# Nanobody variants against PqqD

The target is coenzyme PQQ synthesis protein D (PqqD) from Pseudomonadota.

Target sequence: MFSANARINKRQDQLTSEIDGKVILLEADSGKYFAFDDISTDIWNRLDTTPLLADLCNALAKDYDADLKTIQMDVYKLISMLASNNLIEISE

Starting nanobody, numbered sequentially along the chain: QLQLVESGGGLVQAGGSMRLSCAASGTLEIASMGWHRQAPGKQRELVAKIFFGTAKYDDSVKGRFTISRDNTKNTVYLQMNSLKVEDTAVYYCAADVLLSIPSTYWGQGTQVTVSS

The two are predicted to dock like this:
Amino acid sequence: MFSANARINKRQDQLTSEIDGKVILLEADSGKYFAFDDISTDIWNRLDTTPLLADLCNALAKDYDADLKTIQMDVYKLISMLASNNLIEISE
Amino acid sequence: QLQLVESGGGLVQAGGSMRLSCAASGTLEIASMGWHRQAPGKQRELVAKIFFGTAKYDDSVKGRFTISRDNTKNTVYLQMNSLKVEDTAVYYCAADVLLSIPSTYWGQGTQVTVSS
Repeated sequence: MFSANARINKRQDQLTSEIDGKVILLEADSGKYFAFDDISTDIWNRLDTTPLLADLCNALAKDYDADLKTIQMDVYKLISMLASNNLIEISE
Repeated sequence: QLQLVESGGGLVQAGGSMRLSCAASGTLEIASMGWHRQAPGKQRELVAKIFFGTAKYDDSVKGRFTISRDNTKNTVYLQMNSLKVEDTAVYYCAADVLLSIPSTYWGQGTQVTVSS
């Protein structure tokens, strides 16, 4: 589990598009495509301005009808999937 | 691949309640599950969606419908209370997968009919 002070950094060498408000991403090293749903797209886009995990979760809790603990668990799952697929880097 | 098996549906009187369920089978990592509905002559529209644990509802069903998810079974439930005639539609289960194209898988649909 990542610390609350973790910073989430997008890897830069990726091609992205949005289709119907959903991100489609080509990961350059593997050549794999990833499709994000609308909630994952929202989180992905927020990383550009809100890369600190604690701040990201607090911001999402204001906009979504869920308690902070649920938001934190959901974001942790998404960030873990993104990291394991070489789409982000995590620094502390 | 991912298969979605829906259950529930049927005829119910206005003001009544109904519960839909949808189980996903397969090995794909599911980011979100949800329900869409299509009334006669209308486009399919989102009813409710749950991203792991965070829920999102169409305004027309807020306060009446509750979506929940059992992640250990990859099963999503829709509790529909205070049903109205305008809730009559075919309800489709949907699942979104982050690491696959196609990213969305659909169930076969189940009819919900609300009579006055």

All structures and binding outcomes here are computed predictions, and none is an experimental measurement.

## The three CDR loops

The first variant is F51M, in CDR2, where Phe51 rests against the target's helical residues Ile39, Ile43, Asp74 and Leu78. Carrying F51M, the binder is predicted to attach less firmly, so Phe51 stays. The variant cannot be placed reliably, but a flexible methionine probably fills this largely hydrophobic patch less well than a ring.

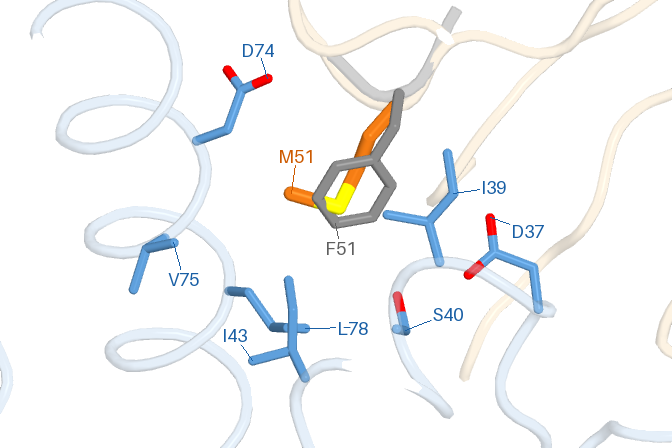
F51M near the target's Ile39, Ile43 and Leu78, with the old side chain gray, the new one orange and target residues blue. Each close-up shows one of several predicted models, with close polar atoms joined by dashes; the text counts only contacts that most of the models share.

L99E replaces a CDR3 leucine that touches the target's Phe34, Met81 and Asn85. The replacement is expected to strengthen the complex, giving the best design so far. Glu99 remains against Phe34 and forms a salt bridge with the target's Lys32. The gain may owe more to a long, polar side chain suiting this site than to the charge pair itself.

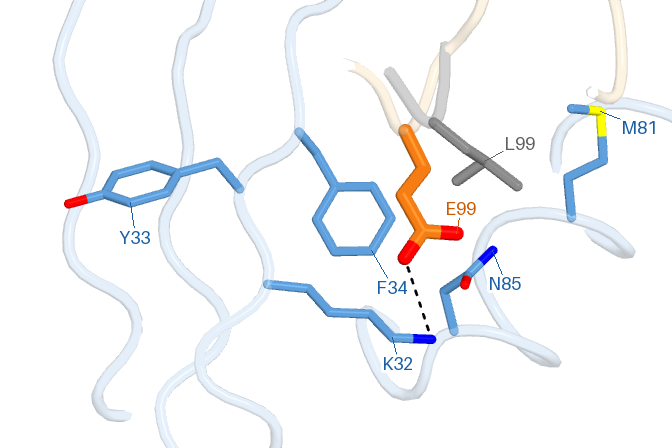
L99E beside the target's Lys32, Phe34, Met81 and Asn85.

S32Y changes a CDR1 serine that hydrogen-bonds to the target's Asp37. The predicted effect is much weaker binding, and Ser32 stays. No dependable bound arrangement emerges, perhaps because tyrosine is too large for the space serine occupies.

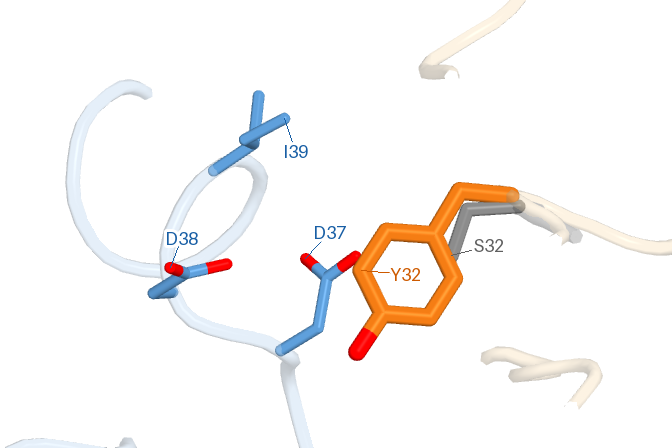
S32Y beside the target's Asp37, Asp38 and Ile39.

## CDR2 and the helical face

A55P alters a CDR2 alanine with no consistent target contact. The prediction is a better binder, and Pro55 is carried forward. It only grazes the target's loop residues Asp65 and Ala66, so contacts hardly explain the gain. Proline restricts the backbone and may hold CDR2 in a favorable shape.

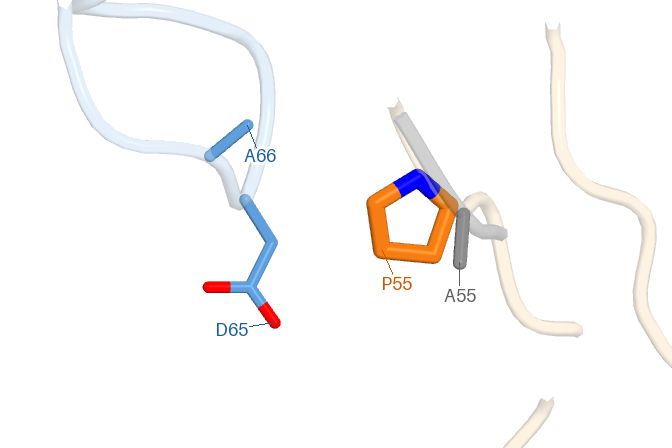
A55P near the target's Asp65 and Ala66.

F52S replaces a ring lying across Asp74, Lys77, Leu78 and Met81 on a target helix. With F52S, the modelled binder appears to bind far less tightly, so Phe52 stays. The variant's placement is uncertain, but serine presumably cannot cover the same helical surface.

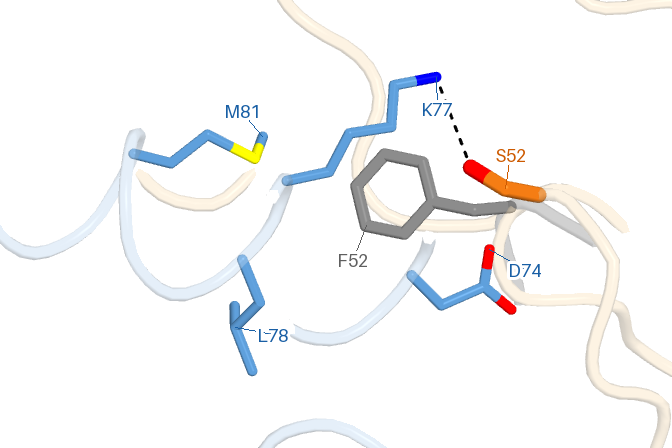
F52S with the target's Asp74, Lys77, Leu78 and Met81.

F51Y adds a hydroxyl to Phe51, which now contacts the target's Ile39, Ser40, Ile43, Asp74 and Leu78. Carrying F51Y, the binder is predicted to hold less firmly, and the replacement is dropped. Tyr51 hydrogen-bonds to Ser40 and meets the target's Asp37, but leaves Ile43 and Leu78. The new bond seems a poor trade for that hydrophobic packing.

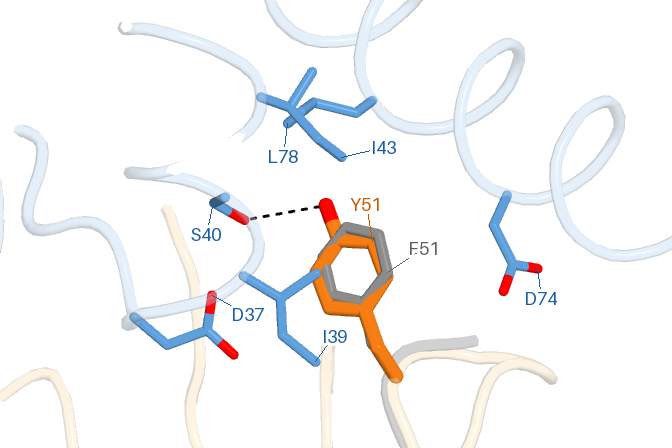
F51Y among the target's Asp37, Ile39, Ser40, Ile43 and Leu78.

## The CDR2 and CDR3 backbones

G53S/L98I changes two loops. The backbone of Gly53 hydrogen-bonds to the target's Asp74, while Leu98 touches the target's Phe36 and Met81 and shares a backbone hydrogen bond with its Ala35. The pair is expected to strengthen the complex, and both join the best design so far.

Ser53 keeps the bond to Asp74. Ile98 keeps the packing but lacks the Ala35 bond in this model, and the binder's Glu99 parts from the target's Lys32. These contacts do not explain the gain, and neither replacement can be credited alone.

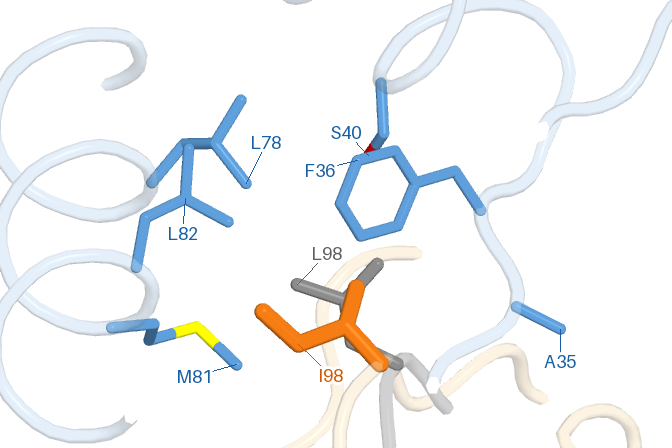
L98I beside the target's Ala35, Phe36 and Met81.

P55L replaces the proline that just brushes the target's Asp65. The expected effect is that binding gets much weaker, so Pro55 stays. Leu55 finds no lasting contact. Among other shifts, the binder's Phe51 and Thr54 lose the target's Leu78 and Ala66, respectively, which suggests that proline helps position its neighbors.

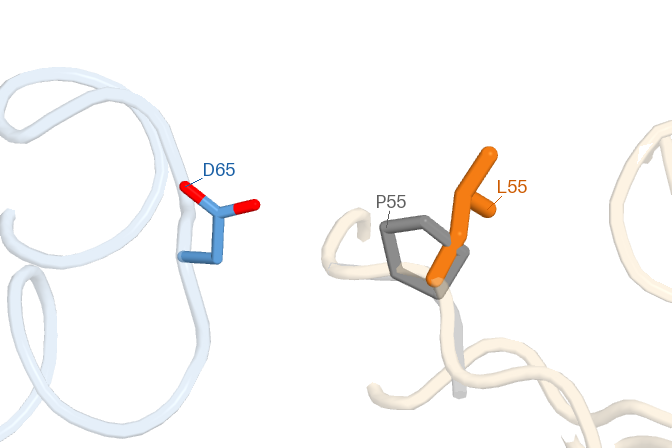
P55L near the target's Asp65.

S100G removes a CDR3 side chain from a position in faint contact with the target's Tyr33. The computed result is a better binder, and Gly100 is kept. Its backbone hydrogen-bonds to that of Tyr33, and Glu99 regains its salt bridge to the target's Lys32. Glycine's small size and flexibility may let the loop settle along this strand without strain.

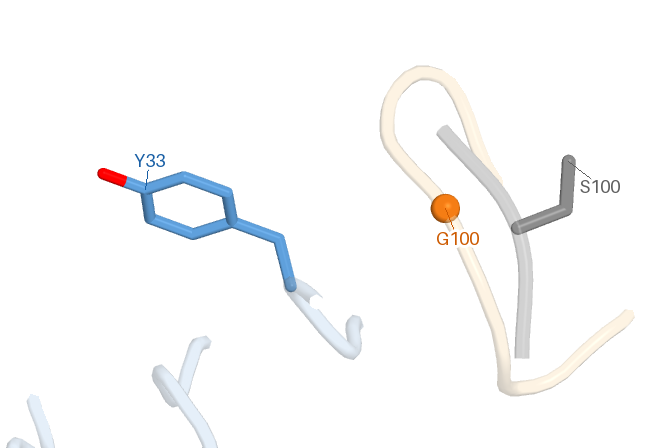
S100G beside the target's Tyr33.

## Around the target's Met81, Phe34 and Leu78

A31V enlarges a CDR1 alanine that only just reaches the target's Ser40. With A31V, the modelled binder appears to bind more tightly, making this the best design so far. Val31 sits against the target's Met81, probably extending the hydrophobic contact around that residue.

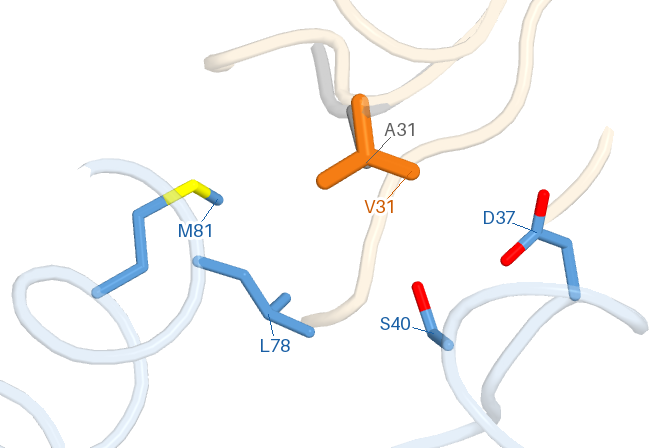
A31V near the target's Ser40, Leu78 and Met81.

E99K reverses the charge of Glu99, which pairs with the target's Lys32 and leans on its Phe34. Carrying E99K, the binder is predicted to attach about as firmly, and Glu99 stays. Lys99 retains the Phe34 contact despite the like charge of Lys32 nearby. The salt bridge therefore seems to matter little, with either long, charged side chain serving.

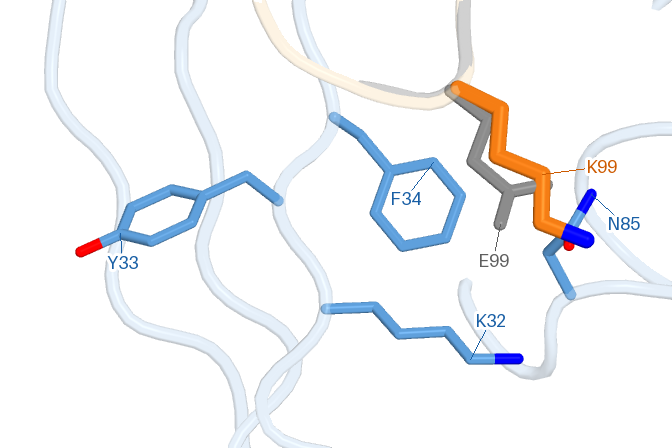
E99K beside the target's Lys32 and Phe34.

F52W enlarges the ring that covers the target's Asp74, Lys77, Leu78 and Met81. It is expected to leave the strength of the complex about unchanged, so Phe52 is retained. Trp52 touches the same residues, suggesting that the surface accepts a larger aromatic group without rewarding it.

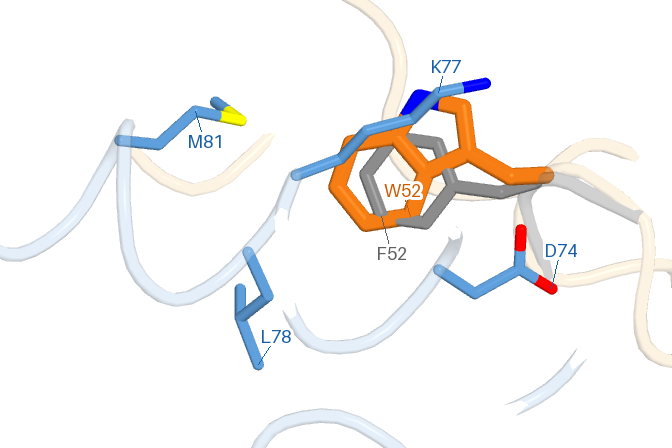
F52W with the target's Asp74, Lys77, Leu78 and Met81.

F51M returns, now on a design whose Phe51 contacts the target's Ile39, Ile43, Asp74 and Leu78. The predicted effect is again weaker binding, and Phe51 stays. Met51 keeps the other contacts but misses Leu78, as tyrosine does, so reaching that leucine may be part of phenylalanine's advantage.

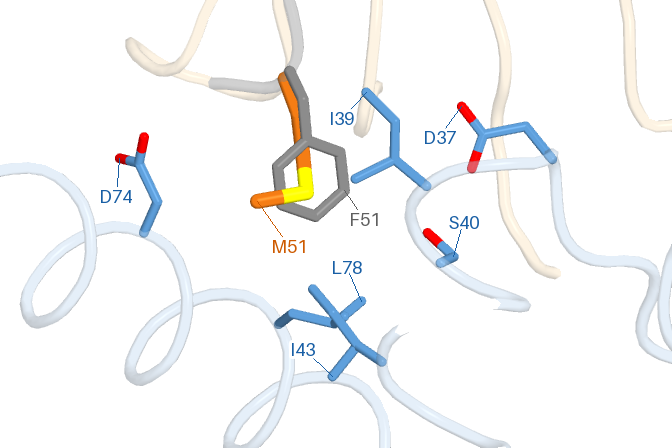
F51M among the target's Ile39, Ile43, Asp74 and Leu78.

V31N puts an amide where Val31 meets the target's Met81. The prediction is a worse binder, so Val31 remains. Asn31 gives up Met81 and hydrogen-bonds to the target's Ser40. As with F51Y, a bond to this serine apparently fails to repay lost nonpolar contact.

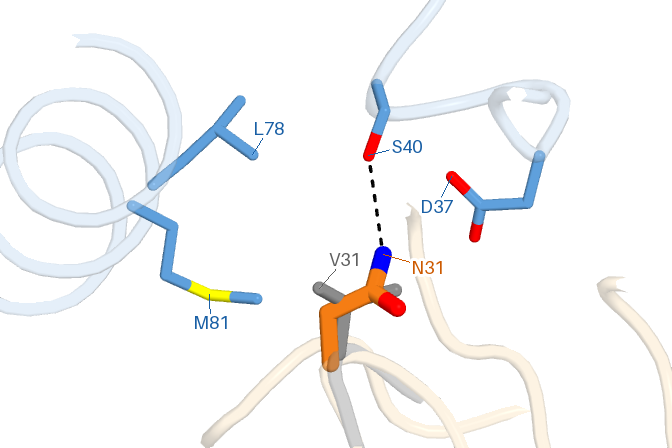
V31N near the target's Ser40 and Met81.

## Around the target's Tyr33 and Tyr64

G100Y adds a ring to the glycine whose backbone bonds to the target's Tyr33. With G100Y, the modelled binder appears to bind less tightly, and Gly100 stays. Tyr100 keeps that bond and lies against the target's Tyr33, Phe34 and Ala35, but the binder's Ser103 loses its hydrogen bond to the Ala35 backbone. The added bulk may disturb how CDR3 fits the strand.

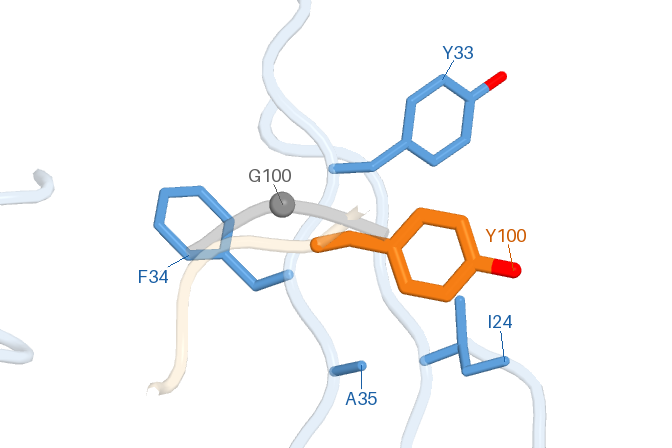
G100Y beside the target's Tyr33, Phe34 and Ala35.

K56N shortens a CDR2 lysine that forms a salt bridge with the target's Asp38 and lies along its Ile39. Carrying K56N, the binder is predicted to attach less firmly, so Lys56 is kept. Asn56 only skims the target's Ile39 and Tyr64, probably lacking both the reach and the charge that suit this site.

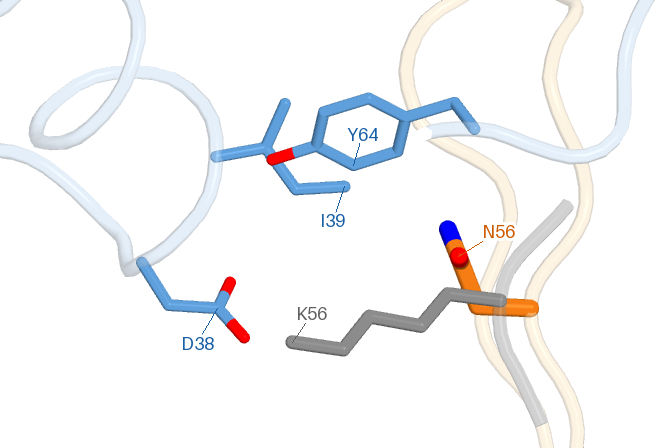
K56N near the target's Asp38, Ile39 and Tyr64.

T54I/P55Y changes adjacent CDR2 residues. Thr54 touches the target's Tyr64 and Ala66 and hydrogen-bonds to its Asp74 through both backbone and side chain, while Pro55 grazes the target's Asp65. The pair is expected to weaken the complex, and neither is kept.

Ile54 contacts the target's Ile39, Tyr64 and Ile71 without bonding to Asp74, and Tyr55 has no stable partner. The binder's Phe51 shifts off the target's Asp74 and Leu78, and Ser32 loses its bond to the target's Asp37. The missing hydroxyl, the missing proline or both could be responsible.

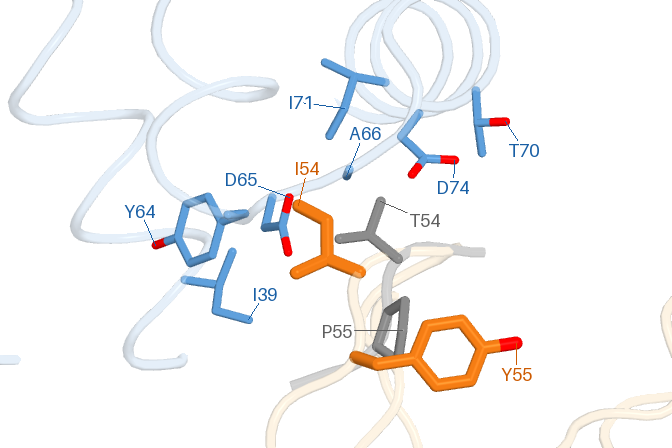
T54I/P55Y among the target's Ile39, Tyr64, Asp65, Ile71 and Asp74.

## The whole interface

The best design overall carries A31V/G53S/A55P/L98I/L99E/S100G. It is predicted to bind far better than the starting nanobody, and its interface is modelled with confidence.

Final sequence: QLQLVESGGGLVQAGGSMRLSCAASGTLEIVSMGWHRQAPGKQRELVAKIFFSTPKYDDSVKGRFTISRDNTKNTVYLQMNSLKVEDTAVYYCAADVIEGIPSTYWGQGTQVTVSS

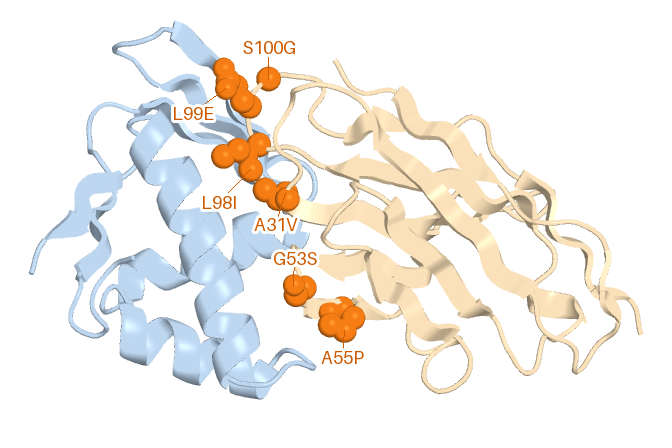
The final complex, with the target pale blue, the binder pale orange and side chains that differ from the start as orange spheres.

## What PqqD wants from a binder

The predictions favor hydrophobic cover for the target's helical residues Ile39, Ile43, Leu78 and Met81. On the binder, that means phenylalanine at 51, phenylalanine or tryptophan at 52, and valine at 31. Around this core, the target's acidic residues take polar partners from the binder: Asp37 pairs with Ser32 and Lys49, Asp38 with Lys49 and Lys56, and Asp74 with Thr54 and the backbone of residue 53. Proline is favored at binder position 55, probably for loop shape.

Along the target's strand from Lys32 to Phe36, the predictions favor backbone pairing with CDR3, glycine at binder position 100, and a long polar side chain of either charge at 99. The binder's Ser53 and Ile98 are supported only as a pair.

The predictions argue against bulky side chains at binder positions 32 and 100, a small polar residue at 52, and the loss of Pro55 or Lys56. They also disfavor giving up hydrophobic packing for a hydrogen bond to the target's Ser40.